User: The target is a DUF2489 domain-containing protein.

Target sequence: MATSKLPKEYAQVAAVAEQMLSGQIHYLDGALQLSRLRHAVGAYENDPDFFPFIGINHEIDNLPIPGGFEYADQTLRNQYESEINASVEWAKAHSLHQCQALAERFG

Starting minibinder: MEEYYRRKARAMEEYKEYAEENPDEVEYLSDEEIEREIREELRENDIDSTDRQIRFSVRVFQIAFGRIGASFDALEIFVDNLIETVRELRAQ

Predicted complex (target, then binder):
Amino acid sequence: MATSKLPKEYAQVAAVAEQMLSGQIHYLDGALQLSRLRHAVGAYENDPDFFPFIGINHEIDNLPIPGGFEYADQTLRNQYESEINASVEWAKAHSLHQCQALAERFG
Amino acid sequence: MEEYYRRKARAMEEYKEYAEENPDEVEYLSDEEIEREIREELRENDIDSTDRQIRFSVRVFQIAFGRIGASFDALEIFVDNLIETVRELRAQ
Repeated sequence: MATSKLPKEYAQVAAVAEQMLSGQIHYLDGALQLSRLRHAVGAYENDPDFFPFIGINHEIDNLPIPGGFEYADQTLRNQYESEINASVEWAKAHSLHQCQALAERFG
Repeated sequence: MEEYYRRKARAMEEYKEYAEENPDEVEYLSDEEIEREIREELRENDIDSTDRQIRFSVRVFQIAFGRIGASFDALEIFVDNLIETVRELRAQ
């Protein structure tokens, strides 16, 4: 049945968004996950709630923080701490309300 | 608060639909033009920012509007929303 798959993918989007809002995962790692998940819920090209996460994904490719950076080597995190913190602030500035909306829509 | 920001996002989506229907009435802004406006508005509003933060905003704007073009009016609304959210985050 087509609807039997919606709860899993929708729940994954909601869980990632909620974890970002609560601080359970690093905001940038969560943003990368949301960007990748847009295909799974059919929002790929025209859902404005996903747009800032696509932009975050493009911009942080210039940082040495691949997915999973939350648990990366302490020396690497310390070396780039200021730039990562500034990127987290700006990521939230462009996406925090969309993150809240995704948690509500898919939760 | 969340409903307010959702309505702002919907207004920007309505602009995209207008621009798609009226391509002769929109201009494509270069990254340099977008960056200059963002820096000017942030400075006028006393928002400190880094070069990476500025490029970040340019990229987000281009993803939202880059296929259909946008006026400086649309960019101004985008930046006003950014400033409002930055102020909220920094007040915490």

All structures and binding outcomes here are predictions, with no experiments behind them.

The first mutant of the binder carries M1S and T85E. Met1 has no stable target contact, and Thr85 rests on target Ala93. Could these substitutions give the binder a tighter hold?

Expert: Yes, a tighter hold is predicted, and both are kept. Ser1 grazes target His97, while Glu85 hydrogen-bonds to it and still meets Ala93. Binder Arg59 also gains a salt bridge to target Glu59. The new polar contacts may help, though neither substitution is tested alone.

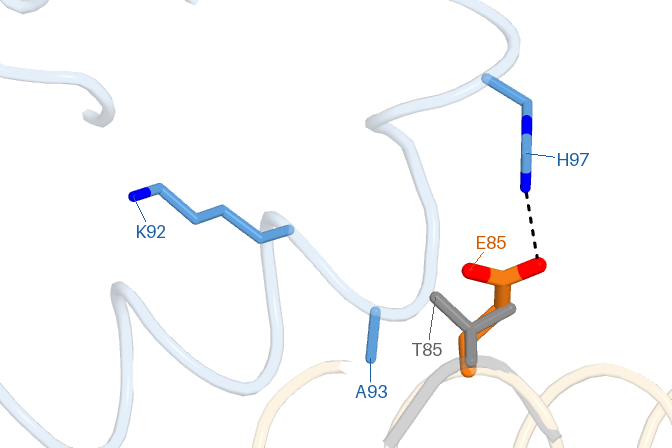
T85E near target Lys92, Ala93 and His97, with the old side chain gray, the new one orange and target residues blue. Throughout, dashed lines are the polar contacts of just the one model drawn; the text goes by what most predictions agree on, which may be fewer bonds.

User: Binder Glu2 sits near the like-charged target Glu104, and Ser57 hydrogen-bonds to target Trp90 and His94. Characterise the binding outcome of E2L with S57T.

Expert: Predicted binding is about unchanged, so the pair is not adopted. Leu2 lies against target Gln100, Ala101 and Glu104, and Thr57 keeps serine's hydrogen bonds while adding packing against His94. These contacts look favorable and do not explain the lack of gain.

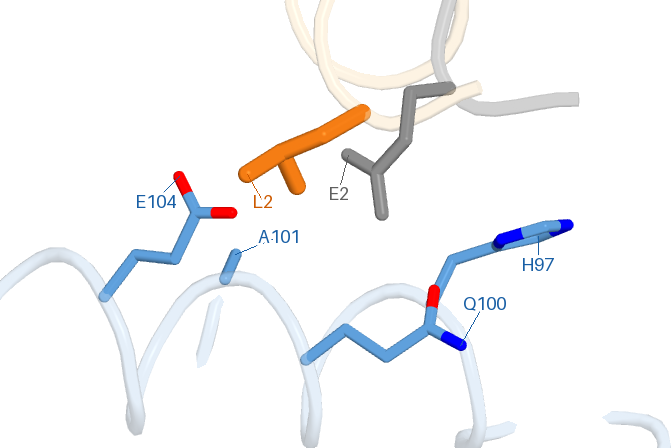
E2L near target Gln100, Ala101 and Glu104.

User: In binder helix 3, Val60 touches target Pro52 and His94, and Ile63 touches target Phe51 and Ile54. If V60I and I63V were the only differences from the best design so far, would binding remain the same?

Expert: No, it is predicted to increase, and both carry forward. Each position keeps its partners, Ile60 also reaches target Gly55, and binder Arg55 now meets target Glu59. Isoleucine's extra methyl group may fill the space left by glycine's lack of a side chain, though Val63 could contribute too.

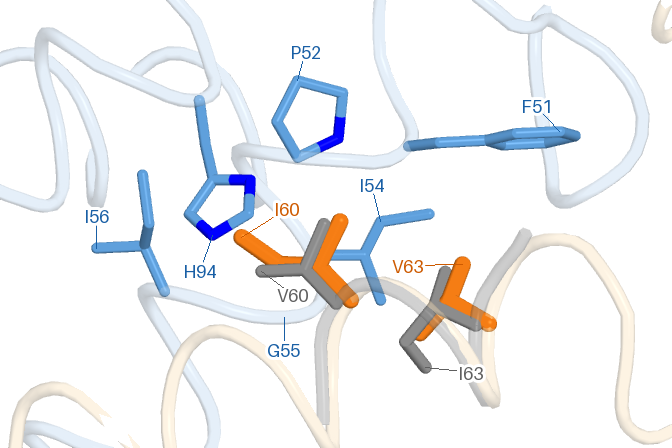
V60I and I63V near target Phe51, Pro52, Ile54, Gly55 and His94.

User: Binder Tyr5 touches target His97, Asp24 has no lasting contact, and Ser57 bonds to target Trp90 and His94. Phe56 sits among target Ile56, Glu59, Ile60, Ser87, Trp90 and Ala91. True or false: relative to the best design so far, Y5H, D24G, F56M and S57T would favor binding.

Expert: True, according to the predictions, and all four are kept. His5 and Gly24 make no stable target contact. Met56 retains phenylalanine's partners except target Ile60, and Thr57 adds packing against target His94, while a few contacts elsewhere disappear. Flexible methionine may fit the pocket more comfortably, but the credit cannot be assigned to one substitution.

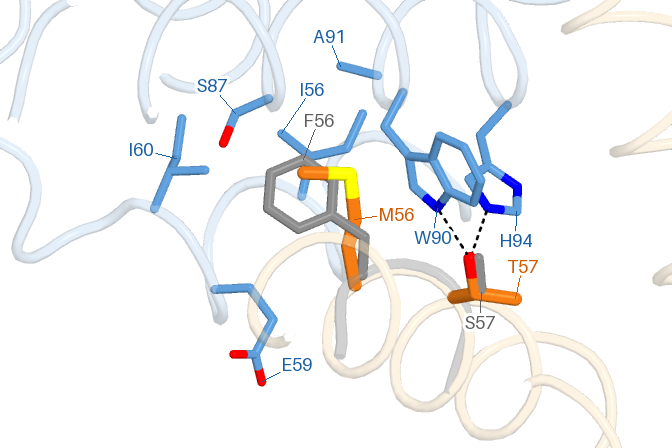
F56M and S57T near target Ile56, Glu59, Trp90 and His94.

User: Binder Arg52 bonds to target Glu59, Asn62 and Glu83, and Met56 fills the pocket beside target Trp90. Arg59 touches target Gly55 and His58, and Glu85 bonds to target His97. Could R52I, M56L, R59Y and E85Q tighten the hold?

Expert: No, the predicted hold is far looser. Ile52 only brushes target Glu59 and Asn62, and Leu56 trades target Ser87 and Ala91 for Gly55 and His94. Tyr59 and Gln85 keep their positions' partners. Losing arginine's polar network at position 52 is a plausible cause.

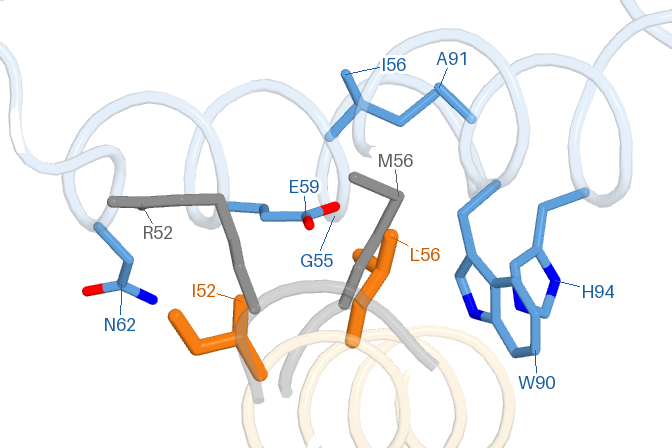
M56L and R52I near target Ile56, Glu59, Asn62 and Trp90.

User: Binder Ala64 grazes target Phe51, and Leu82, in helix 4, lies against target Trp90, Ala93 and His94. Characterise the outcome of A64M with L82I.

Expert: Computed binding is essentially unchanged, and neither is kept. Met64 makes fuller contact with target Phe51, and Ile82 keeps leucine's partners. Position 82 seems to accept either branched hydrophobic side chain.

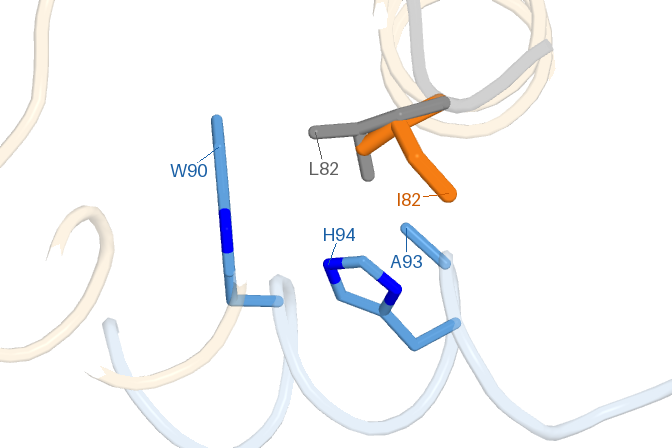
L82I near target Trp90, Ala93 and His94.

User: Binder Ile47 touches target Trp90, Arg52 pairs with target Glu83, and Ile60 and Phe78 both meet target His94. If I47L, R52W, I60N and F78Y were the only differences, would binding remain the same?

Expert: No, it is predicted to fall sharply. No reliable binding arrangement emerges, so new contacts are unknown. Tryptophan cannot replace arginine's salt bridge, and asparagine puts a polar group in a largely nonpolar spot; either could contribute.

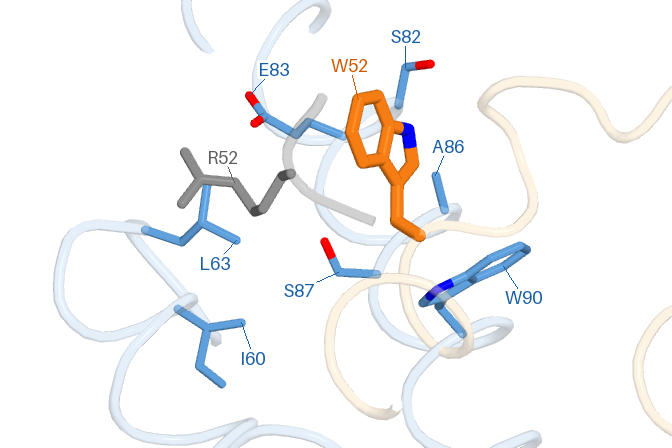
R52W overlaid on the earlier design's pose, near target Leu63, Glu83 and Ser87.

User: Binder Leu42 touches target Trp90, which Asp48 grazes. Gln53 hydrogen-bonds with target Ala86 and Trp90, and Leu89 rests on target Lys92 and Ala93. True or false: L42N, D48K, Q53N and L89A would favor binding.

Expert: False; they are predicted to disfavor it strongly. The binder cannot be placed with confidence. Removing both leucines probably costs hydrophobic packing, and the shorter Asn53 may not reach the backbone of target Ala86.

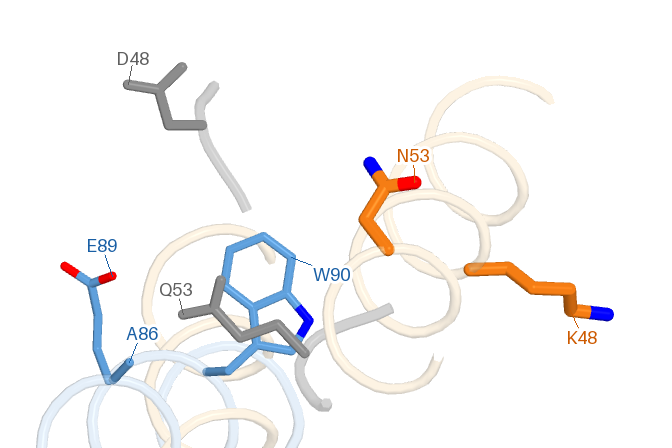
Q53N and D48K overlaid on the earlier design's pose, near target Ala86, Glu89 and Trp90.

User: Thr50, in a binder loop, brushes target Ala86, and Ile60 sits against target Pro52, Gly55 and His94. Could T50V with I60L give a tighter hold?

Expert: No, a much looser hold is predicted, with no dependable pose. Leucine matches isoleucine in size but branches differently, so shape may matter at position 60. Losing threonine's hydroxyl could also unsettle the loop.

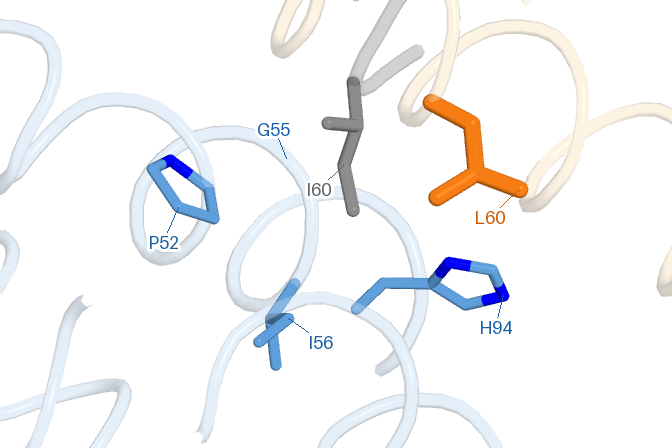
I60L near target Pro52, Gly55, Ile56 and His94.

User: Binder Leu42 leans on target Trp90, and Ala64 just reaches target Phe51. Characterise the outcome of L42F with A64V.

Expert: Predicted binding is impaired. Phe42 still meets target Trp90, Val64 sits against target Phe51, and contacts appear elsewhere, so the contacts do not explain the decline.

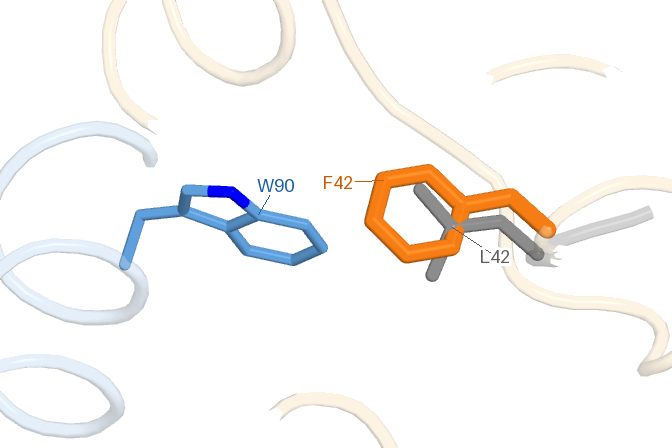
L42F near target Trp90.

User: Binder Ser49 skims target Trp90, and Phe78 lies against target His94. If only S49R and F78L differed, would binding remain the same?

Expert: No, a large decrease is predicted. Arg49 rests on target Trp90, but Leu78 has no stable target contact. Binder Arg52 and Gln53 also lose hydrogen bonds to target Asn62 and Ala86, respectively. Leucine may lack the ring's reach, while the bulky arginine may disturb its neighbors.

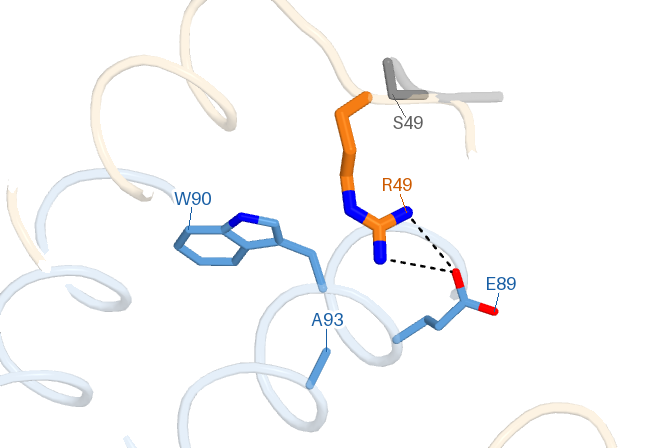
S49R near target Glu89, Trp90 and Ala93.

User: Binder Arg55 forms a salt bridge with target Glu59, and Glu85 touches target Ala93 and bonds to His97. True or false: R55A with E85T would favor binding.

Expert: False; predicted binding is about the same, and the best design so far stands. Ala55 still touches target Glu59 and Thr85 target Ala93, but the salt bridge and hydrogen bond are gone. Both seem dispensable here, which cautions against crediting Glu85 alone for the first mutant's gain.

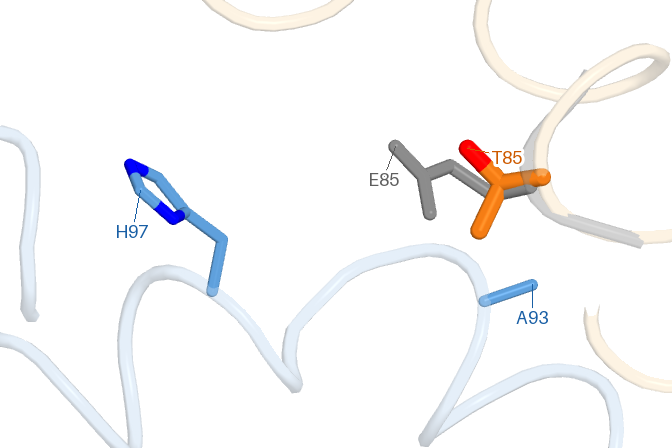
E85T near target Ala93 and His97.

User: Binder Ile60 spans target Pro52, Gly55 and His94, and Leu89 covers target Lys92 and Ala93. Could I60A with L89F tighten the hold?

Expert: No, the modelled hold is looser. Ala60 reaches only target His94, while Phe89 adds target Leu96. Alanine probably leaves a gap that extra contact at the edge cannot offset.

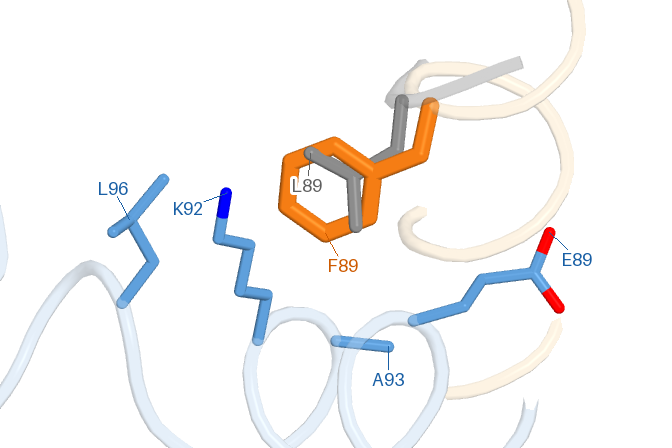
L89F near target Lys92, Ala93 and Leu96.

User: Binder Leu42 and Gln53 contact target Trp90, Ile60 covers target Gly55, and Arg90 forms a salt bridge with target Glu89. Characterise the outcome of L42Y, Q53L, I60V and R90D.

Expert: Predicted binding is severely impaired, and the pose is uncertain. Leu53 cannot make glutamine's side-chain hydrogen bond, and Asp90 may repel target Glu89. Valine at position 60 supports an interface in the starting design, so it is unlikely to be the whole cause.

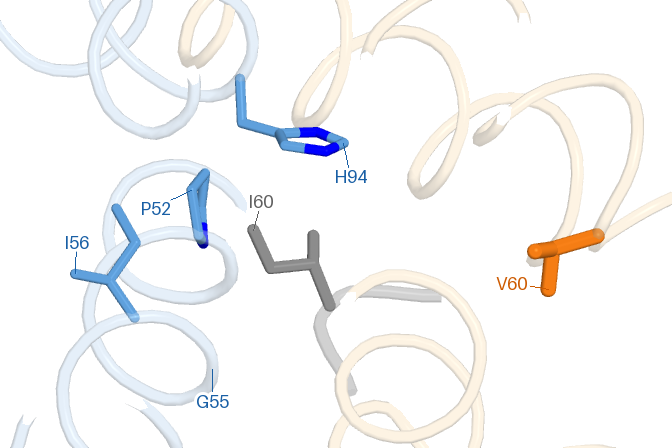
I60V overlaid on the earlier design's pose, near target Pro52, Gly55 and His94.

User: Binder Met56 nestles among target Ile56, Glu59, Ser87, Trp90 and Ala91, and Arg67 hydrogen-bonds to target Asn46. If M56Q and R67K were the only differences, would binding remain the same?

Expert: No, it is expected to decrease. Gln56 keeps only target Glu59, while Lys67 swaps the hydrogen bond for a salt bridge to target Glu45. Glutamine is close to methionine in size, but its polar amide probably suits this mostly hydrophobic pocket poorly.

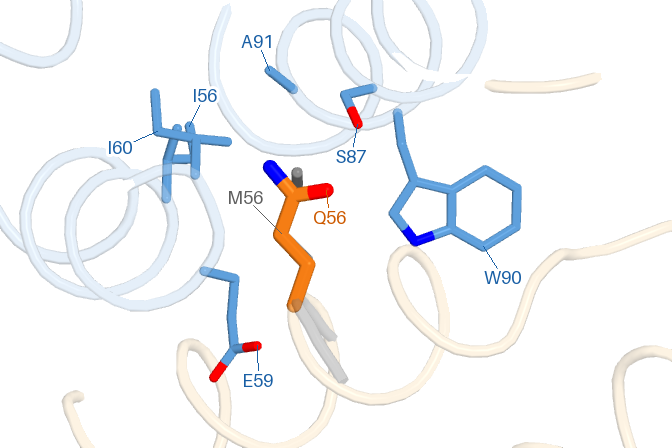
M56Q near target Ile56, Glu59, Trp90 and Ala91.

User: Binder Ile60 contacts target Pro52, Gly55 and His94, and Arg67 bonds to target Asn46. True or false: I60F with R67D would favor binding.

Expert: False; the predictions strongly disfavor it. Phe60 reaches target Ile56, but binder Met56 loses that contact, and Asp67 has no lasting partner. The ring may crowd the methionine, and aspartate may be unwelcome near target Glu45.

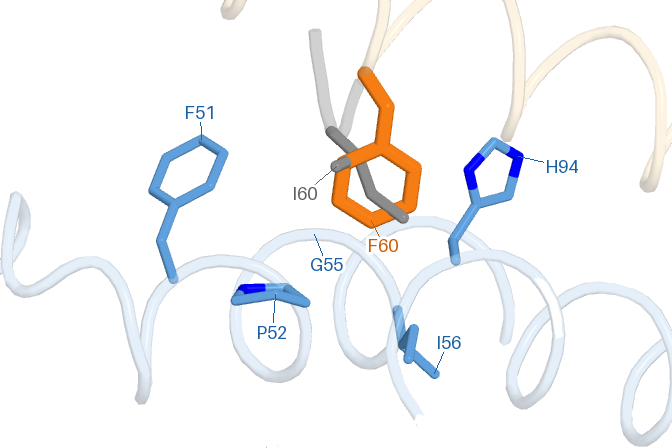
I60F near target Pro52, Gly55, Ile56 and His94.

User: Binder Ile47 rests on target Trp90, and Val63 on target Phe51 and Ile54. Could I47M with V63F give a tighter hold?

Expert: No, the computed hold is far looser, with no trustworthy pose. Position 63 accommodates valine or isoleucine, so a ring may be too bulky there, though the effect of Met47 cannot be separated.

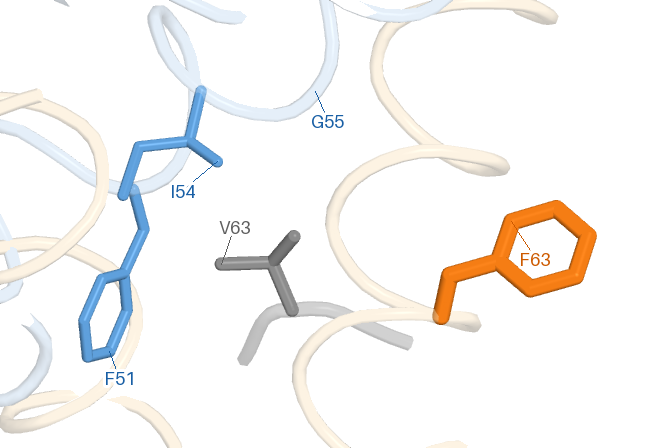
V63F overlaid on the earlier design's pose, near target Phe51, Ile54 and Gly55.

User: Binder Leu42 touches target Trp90, Arg52 bonds to target Glu59, Asn62 and Glu83, Ile60 covers target Gly55, and Glu85 bonds to target His97. Characterise the outcome of L42A, R52Y, I60M and E85Q.

Expert: Predicted binding is greatly impaired, and the placement is too uncertain to show contacts. Tyr52 lacks arginine's charge, Ala42 offers less packing surface, and Met60 has a different shape from isoleucine. Any of these could matter.

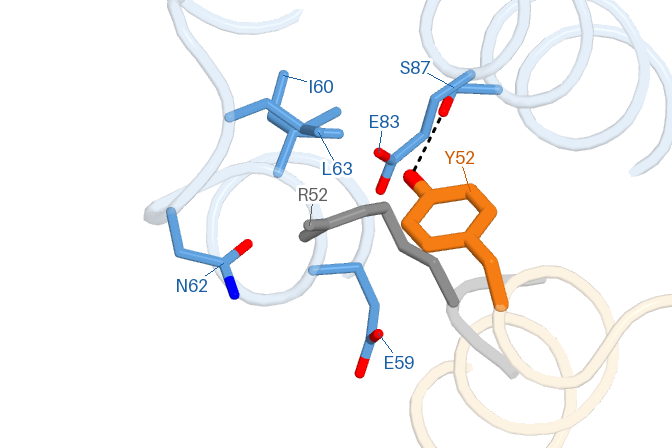
R52Y near target Glu59, Asn62, Leu63 and Glu83.

User: Binder Arg55 pairs with target Glu59, and Met56 occupies the pocket lined by target Ile56, Trp90 and Ala91. If only R55K and M56E differed, would binding remain the same?

Expert: No, it is predicted to drop steeply. The binder shifts, Lys55 has no stable contact, and Glu56 touches only target His58 and Trp90. Binder Leu42 and Ile47 come away from that tryptophan. Burying a negative charge beside target Glu59 is probably costly.

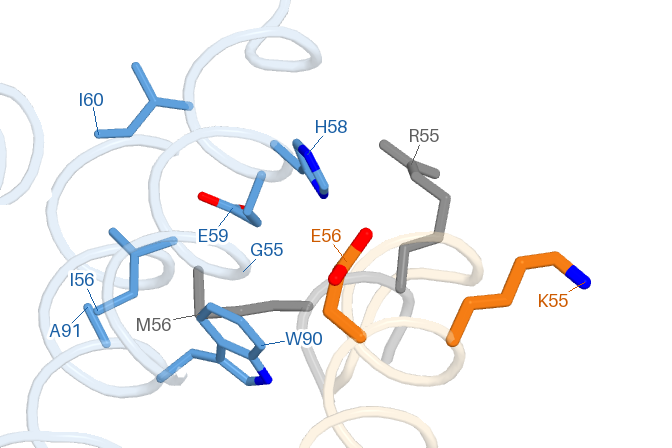
M56E and R55K near target Ile56, His58, Glu59 and Trp90.

User: Which design is best overall?

Expert: The fourth mutant, which carries M1S, Y5H, D24G, F56M, S57T, V60I, I63V and T85E. It is predicted to bind far better than the starting design, and its interface is modelled with confidence.

Final sequence: SEEYHRRKARAMEEYKEYAEENPGEVEYLSDEEIEREIREELRENDIDSTDRQIRMTVRIFQVAFGRIGASFDALEIFVDNLIEEVRELRAQ

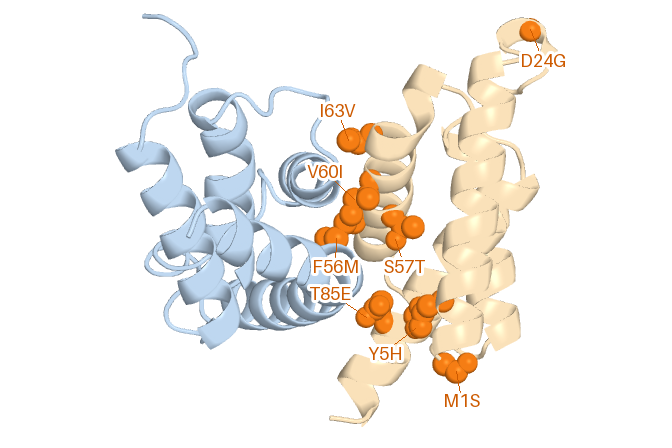
The final complex, with the target pale blue, the binder pale orange and side chains that differ from the start as orange spheres.

User: What does this target want from a binder?

Expert: The predictions favor a closely fitted hydrophobic stripe along binder helix 3: flexible Met56 in the pocket by target Ile56 and Trp90, Ile60 over target Pro52 and Gly55, and compact Val63 against target Phe51 and Ile54. Hydrophobic binder residues Leu42, Ile47, Leu82 and Val86 surround target Trp90, and aromatic Phe78 covers target His94.

Polar contacts frame this packing. Binder Arg52 engages target Glu59, Asn62 and Glu83, Gln53 bonds to the backbone of target Ala86, and Thr57 bonds to target Trp90 and His94. Binder Arg67 and Arg90 reach target Asn46 and Glu89, respectively. The polar bonds from binder positions 55 and 85 appear less important.

Every mutant combines substitutions, so lessons about single positions are inferences. With that limit, the predictions argue against polar or charged residues at binder position 56, replacing Arg52 or Ile60, shrinking Phe78, adding a ring at 63, and placing acids at 67 or 90. They favor preserving the central fit over collecting extra contacts at the edges.